# Side-chain replacements in a minibinder against a PemK family protein

A lone phenylalanine, the only one in the chain, lies near the C-terminus of the target, a bacterial PemK family protein. The site around it combined a largely hydrophobic helix face, neighbouring strands and loops, and two arginines. The starting design was a helical minibinder of 76 residues.

Target sequence: MRRGEIYLATSPYGDAPVMKVRPVLLLTGPVGLGTETVVAYISSVVPAPLLGSDILLDPGQPEHLPTHLKTVSVLRLHKVATIHTTSIRRYVGRITTATKRRVADKLRALFGL

Starting binder sequence: SPVIEEADRAMAPLHPVAALAAEGNEKPLDDYLKRKGLTRKHAYGLELLAALINMVDDIKEKEKYARMILEIFKSN

Folding the sequences together gives this model.
């Protein structure tokens, strides 16, 4: 589990008894005692318009092919959360170095850096 | 880096309670924040800084964010 990788993670908050999974981008590897990770959520529901903190992940574009996402999705960088590493299920893909730099720029902007 | 290690140690108690809050169990986080004199805004900013440390490659930039983490804990 490394920063810049995309996994399916269980949703700890839902209204159904069945486990729900959603794609997350790892912003960190395991932190603290190795039991938590900081993530950003990915959604296939693309808002119109995108927020300034959003990054469009279009698997039809070469830059985003390594994500292995099945559909055009949005990385929601205003939706950062710390979750248990036990919630991380299946590896999906990764972002490129160029996209990692865009992520860092967006996070700096959110913090006012 | 000593300052990054110090920041990691300072963050270690926050991560577990932040993860519980993400699951809807907010009381451990609220109890922790009350003990530390911190707010939910501080907790979010601290986790964001921890993410930035990991997302950037430059050691001097990592150390900048680590010092910001330590300042938040020290100033409250």

All structures and effects on binding came from computer modelling, and none was measured. Each step altered the binder and was compared with the current lead, the best design up to that point.

## 1. Position 50

Aspartate was introduced in place of Ala50, a residue of the binder's third helix that only grazed target Thr28. The modelled interaction became much weaker, and no reliable pose emerged. So faint a contact hardly explained the loss, although a larger, charged group may have disturbed the helix or its approach.

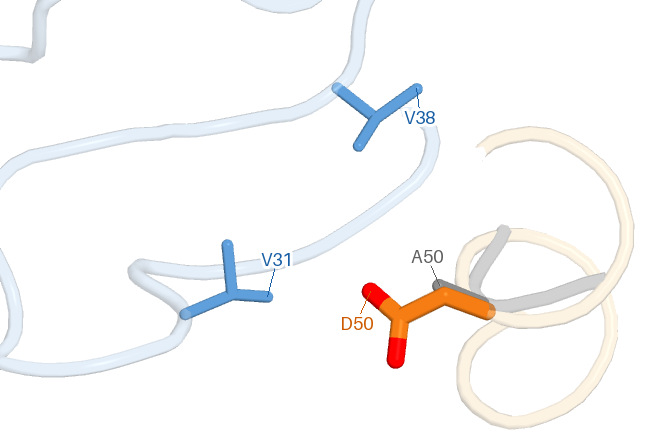
Aspartate (orange) in place of Ala50 (gray), overlaid on the earlier pose, with target Val31 and Val38 (blue). Each close-up shows one of several predicted models, with close polar atoms joined by dashes; only those that persist from model to model count as bonds in the text.

## 2. Position 61

Serine was tested in place of Glu61, which formed a salt bridge from the fourth helix to target Arg108. This variant ranked far worse and could not be placed with confidence. Short and neutral, serine presumably could not stand in for the charge pair.

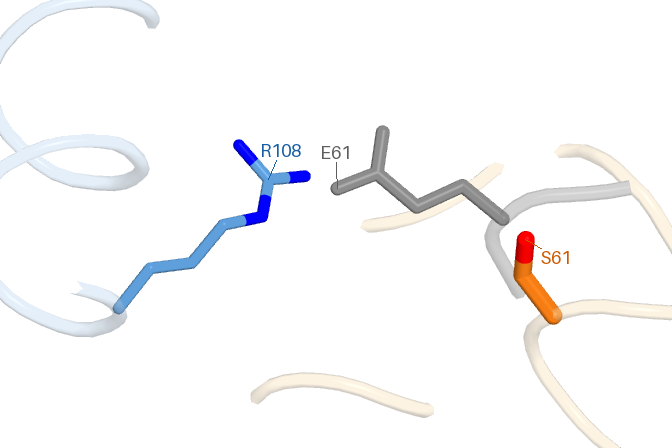
Serine in place of Glu61, with target Arg108.

## 3. Positions 51 and 61

This step combined leucine in place of Ala51, which rested against target Leu27 from the third helix, with asparagine in place of Glu61, the partner of target Arg108. The pair was predicted to diminish binding sharply, leaving the pose uncertain. Crowding at position 51, the missing charge at 61, or both could have been responsible.

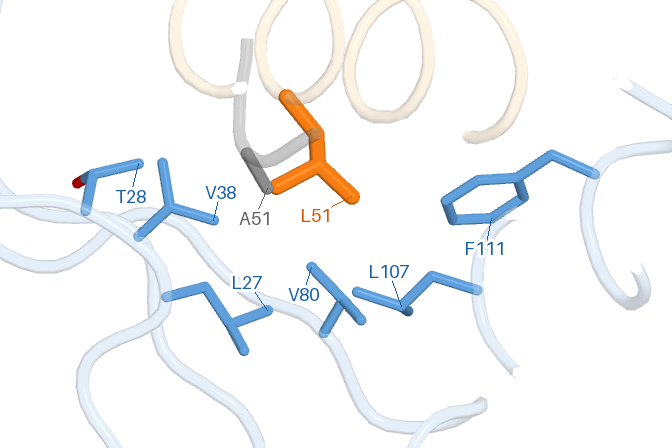
Leucine in place of Ala51, with target Leu27, Thr28, Val38, Val80, Leu107 and Phe111.

## 4. Position 51

Asparagine alone was put in place of Ala51, beside target Leu27. The design ranked much worse, with no dependable binding mode. A space suited to a methyl group probably had little room for anything larger.

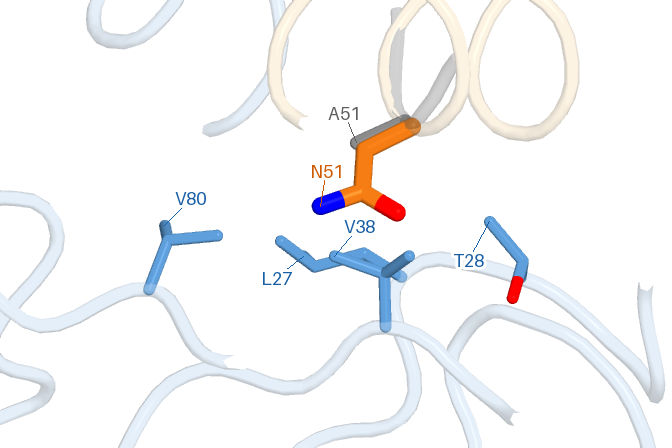
Asparagine in place of Ala51, overlaid on the earlier pose, with target Leu27, Thr28, Val38 and Val80.

## 5. Position 50

Lysine was tried in place of Ala50, which lay at the fringe of target Thr28. A large drop in predicted binding followed, and the model did not settle on a pose. Since both charges had now fared badly, the position appeared to prefer a small, neutral residue, for reasons the contacts did not reveal.

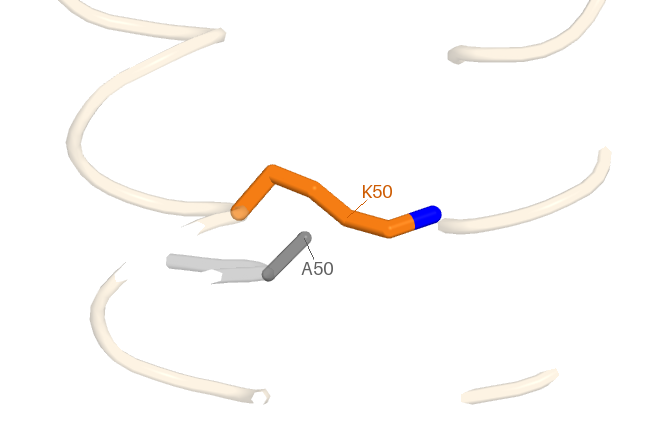
Lysine in place of Ala50, with no target residue near enough to be drawn.

## 6. Position 52

Asparagine was introduced in place of Leu52, which packed from the third helix against target Leu107 and Arg108. The modelled interaction weakened greatly, and the pose became unreliable. Leucine's long, branched hydrocarbon likely filled this part of the target helix in a way a shorter side chain could not.

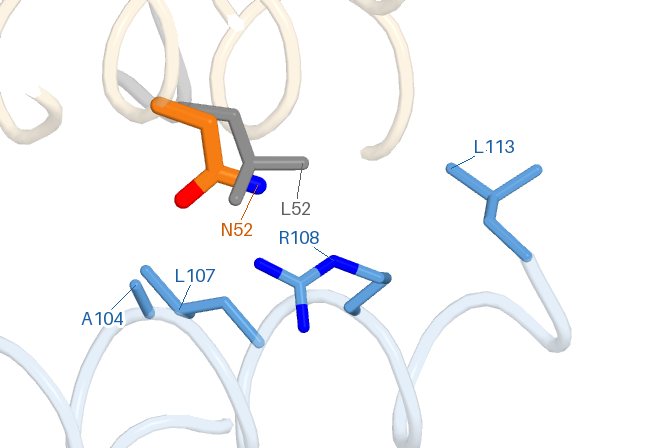
Asparagine in place of Leu52, with target Ala104, Leu107, Arg108 and Leu113.

## 7. Position 61

The next replacement was tryptophan in place of Glu61, the salt-bridge partner of target Arg108. It ranked far worse and yielded no trustworthy pose. Aromatic rings can stack on arginine, but the poor results with both small and large neutral residues suggested that the negative charge mattered.

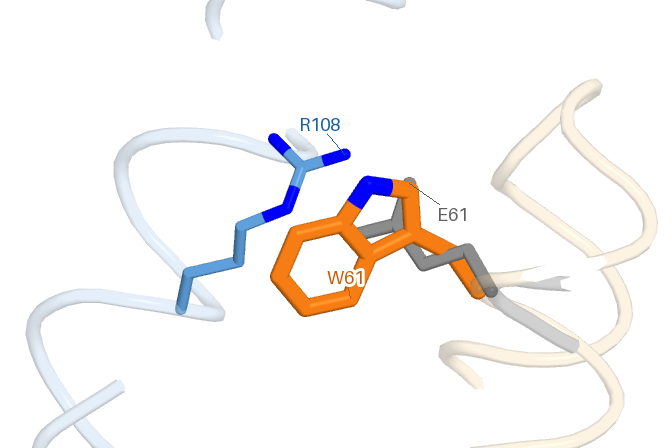
Tryptophan in place of Glu61, overlaid on the earlier pose, with target Arg108.

## 8. Position 19

Methionine was tested in place of Ala19, which sat in the first helix against target Thr82, Ile83 and His84. This was predicted to diminish binding severely, and placement was uncertain. The helix probably lay too close to that strand to admit a long side chain.

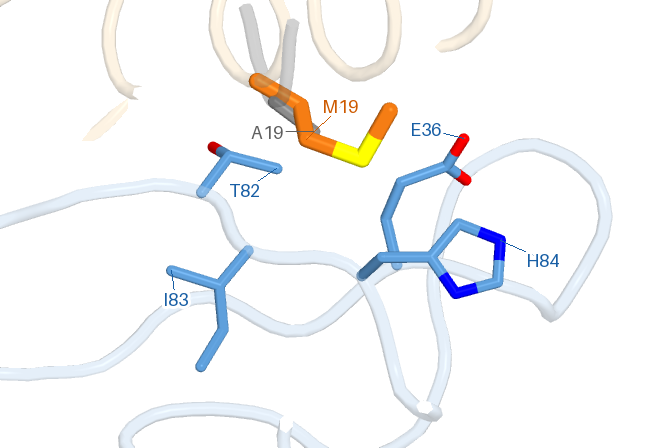
Methionine in place of Ala19, with target Glu36, Thr82, Ile83 and His84.

## 9. Position 49

Glutamate was put in place of Leu49, a third-helix residue in contact with target Phe111. The modelled interaction grew far weaker, without a well-defined pose. The likely cost was trading hydrophobic cover of the ring for a carboxylate that needed to stay hydrated.

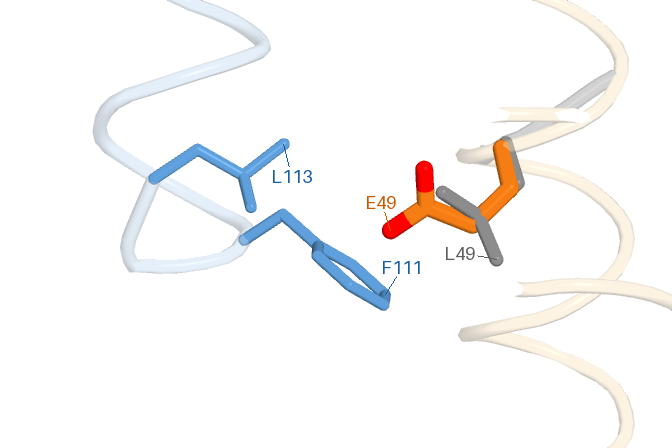
Glutamate in place of Leu49, overlaid on the earlier pose, with target Phe111 and Leu113.

## 10. Position 45

Aspartate was tried in place of Gly45, which made only marginal contact with target Phe111 from the third helix. The replacement was predicted to boost binding, and this design became the current lead. Asp45 packed against the ring. Simply having a side chain may have added contact surface and steadied the helix, since glycine is unusually flexible.

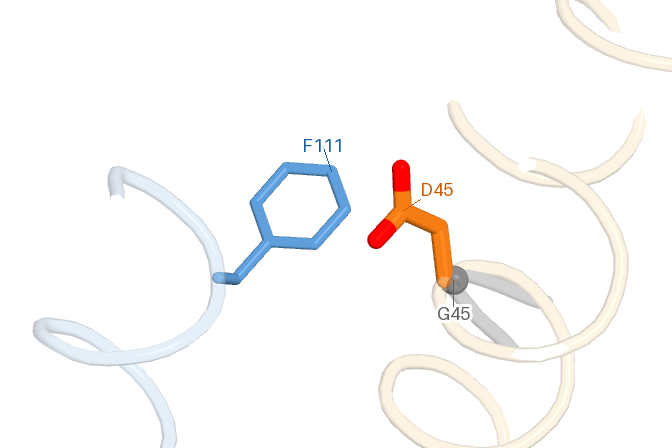
Aspartate in place of Gly45, with target Phe111.

## 11. Position 16

Lysine was introduced in place of Pro16, which leaned on target Glu36 from the first helix. The variant ranked better and was carried forward. Lys16 scarcely reached Glu36 and formed no salt bridge. Elsewhere, binder Leu48 gained contact with target Leu110, while binder Ala19 lost contact with target Thr82. These shifts gave no clear explanation, though removing a helical proline or adding a positive charge near the glutamate may have helped.

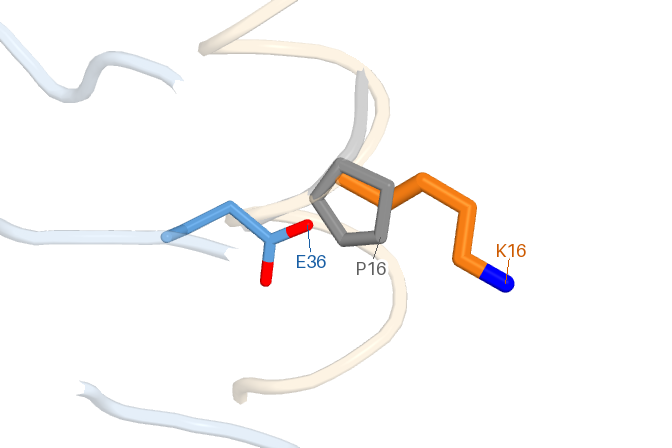
Lysine in place of Pro16, with target Glu36.

## 12. Positions 52 and 57

Two replacements were made: valine in place of Leu52, which touched target Leu107 and Arg108, and glutamine in place of Asp57, a loop residue salt-bridged to target Arg3. Together they ranked much worse, and no convincing pose was found. One shortened a hydrophobic side chain and the other removed a charge, and this step could not separate their effects.

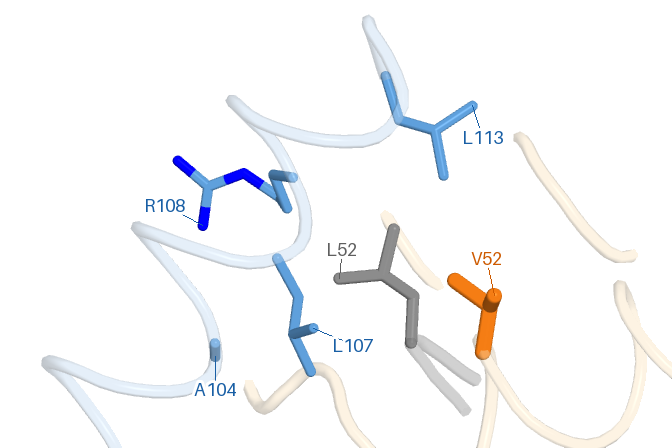
Valine in place of Leu52, with target Ala104, Leu107, Arg108 and Leu113.

## 13. Positions 15 and 54

Tyrosine in place of His15 was paired with glycine in place of Asn54. In the first helix, His15 touched target Val31, Glu36 and Thr82. In the third, Asn54 packed on target Thr28 and made a backbone hydrogen bond to target Arg3. The modelled interaction got stronger, and the new lead retained both replacements.

Tyr15 kept the histidine's partners and added target Gly32, while Gly54 kept the hydrogen bond but gave up Thr28. Binder Asp8 and Glu47 gained hydrogen bonds to the backbones of target Gly32 and Thr82, respectively, although Glu47 no longer packed on Thr82. Binder Met55 shifted its packing from target Arg3 to Leu107, which binder Leu48 ceased to touch. A larger ring and a trimmed side chain may have let the helices reseat, but neither could be credited alone.

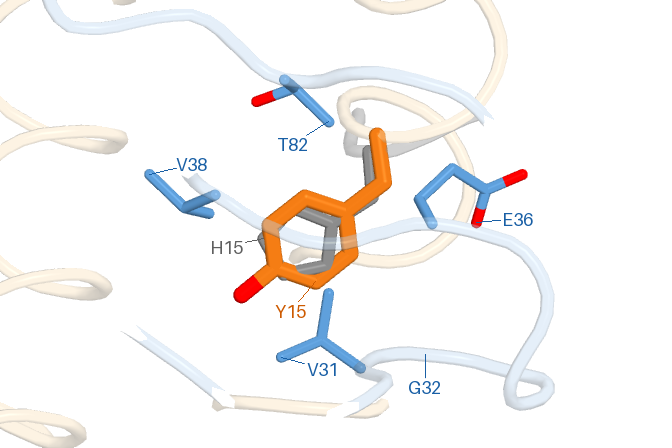
Tyrosine in place of His15, with target Val31, Gly32, Glu36, Val38 and Thr82.

## 14. Position 52

Valine was tested by itself in place of Leu52, against target Leu107 and Arg108. It was predicted to diminish binding greatly, and the pose was no longer secure. Hydrophobicity alone was apparently insufficient, as valine has less reach than leucine and suits helices less well. This replacement could have accounted for the loss in step 12, leaving the role of binder Asp57 unresolved.

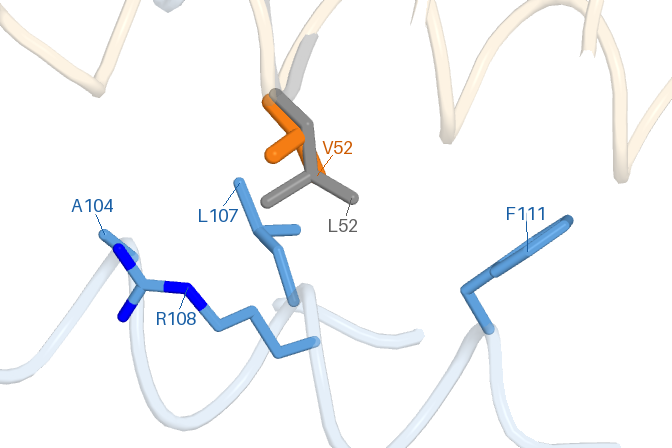
Valine in place of Leu52, overlaid on the earlier pose, with target Ala104, Leu107, Arg108 and Phe111.

## 15. Position 51

Arginine was put in place of Ala51, which still rested on target Leu27. The result ranked far worse and lacked a credible pose. Every larger residue tried here had accompanied a steep loss, pointing to a tight limit on size.

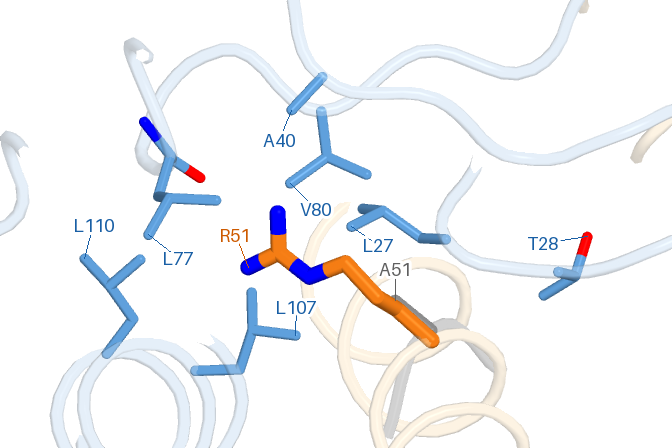
Arginine in place of Ala51, overlaid on the earlier pose, with target Leu27, Thr28, Ala40, Leu77, Val80, Leu107 and Leu110.

## 16. Position 45

Serine was tried in place of Asp45, which lay against target Phe111. Predicted binding was essentially unchanged, so the current lead kept aspartate. Ser45 also packed on the ring, suggesting that the gain in step 10 came from having a small side chain rather than from its charge.

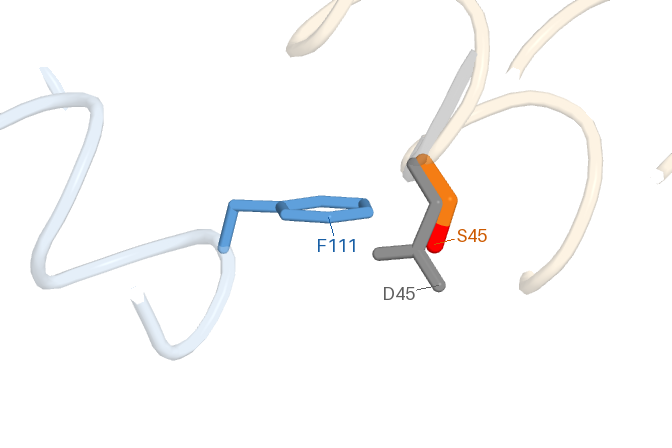
Serine in place of Asp45, with target Phe111.

## 17. Positions 51 and 54

This step combined arginine in place of Ala51, next to target Leu27, with threonine in place of Gly54, whose backbone bonded to target Arg3. The modelled interaction became much weaker, with no reliable placement. Arginine alone had already caused a large loss, so the effect of threonine could not be judged.

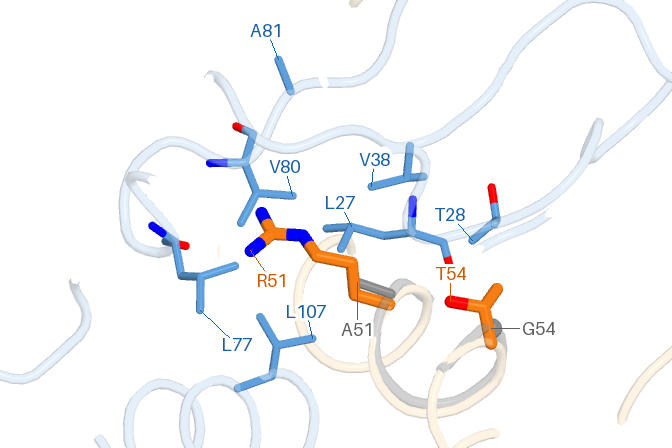
Arginine in place of Ala51 and threonine in place of Gly54, overlaid on the earlier pose, with target Leu27, Thr28, Val38, Leu77, Val80, Ala81 and Leu107.

## Best design and preferences of the site

The design from step 13 was the best overall. Carrying Tyr15, Lys16, Asp45 and Gly54, it ranked far better than the start and had a confidently predicted interface.

Final binder sequence: SPVIEEADRAMAPLYKVAALAAEGNEKPLDDYLKRKGLTRKHAYDLELLAALIGMVDDIKEKEKYARMILEIFKSN

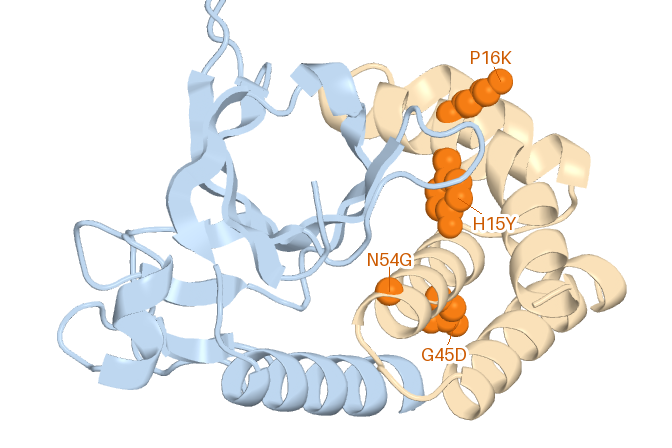
The final complex, with the target in pale blue, the binder in pale orange and side chains that differ from the start as orange spheres.

The predictions favored a hydrophobic third helix, with leucines at binder positions 49 and 52 covering target Phe111, Leu107 and Arg108. Binder Leu48 and Met55 extended this surface but were never varied. Binder Glu61 was preferred opposite target Arg108, while the salt bridge from binder Asp57 to target Arg3 was not tested in isolation.

Alanine was favored at binder positions 19 and 51, facing the target's Ile83 strand and Leu27, and also at 50. Around this core, the model preferred aspartate or serine at binder position 45, lysine over proline at 16, and tyrosine at 15 together with glycine at 54. The changes it argued against were enlarging the close-fitting alanines, putting charge at 49 or 50, shortening Leu52 and neutralizing Glu61.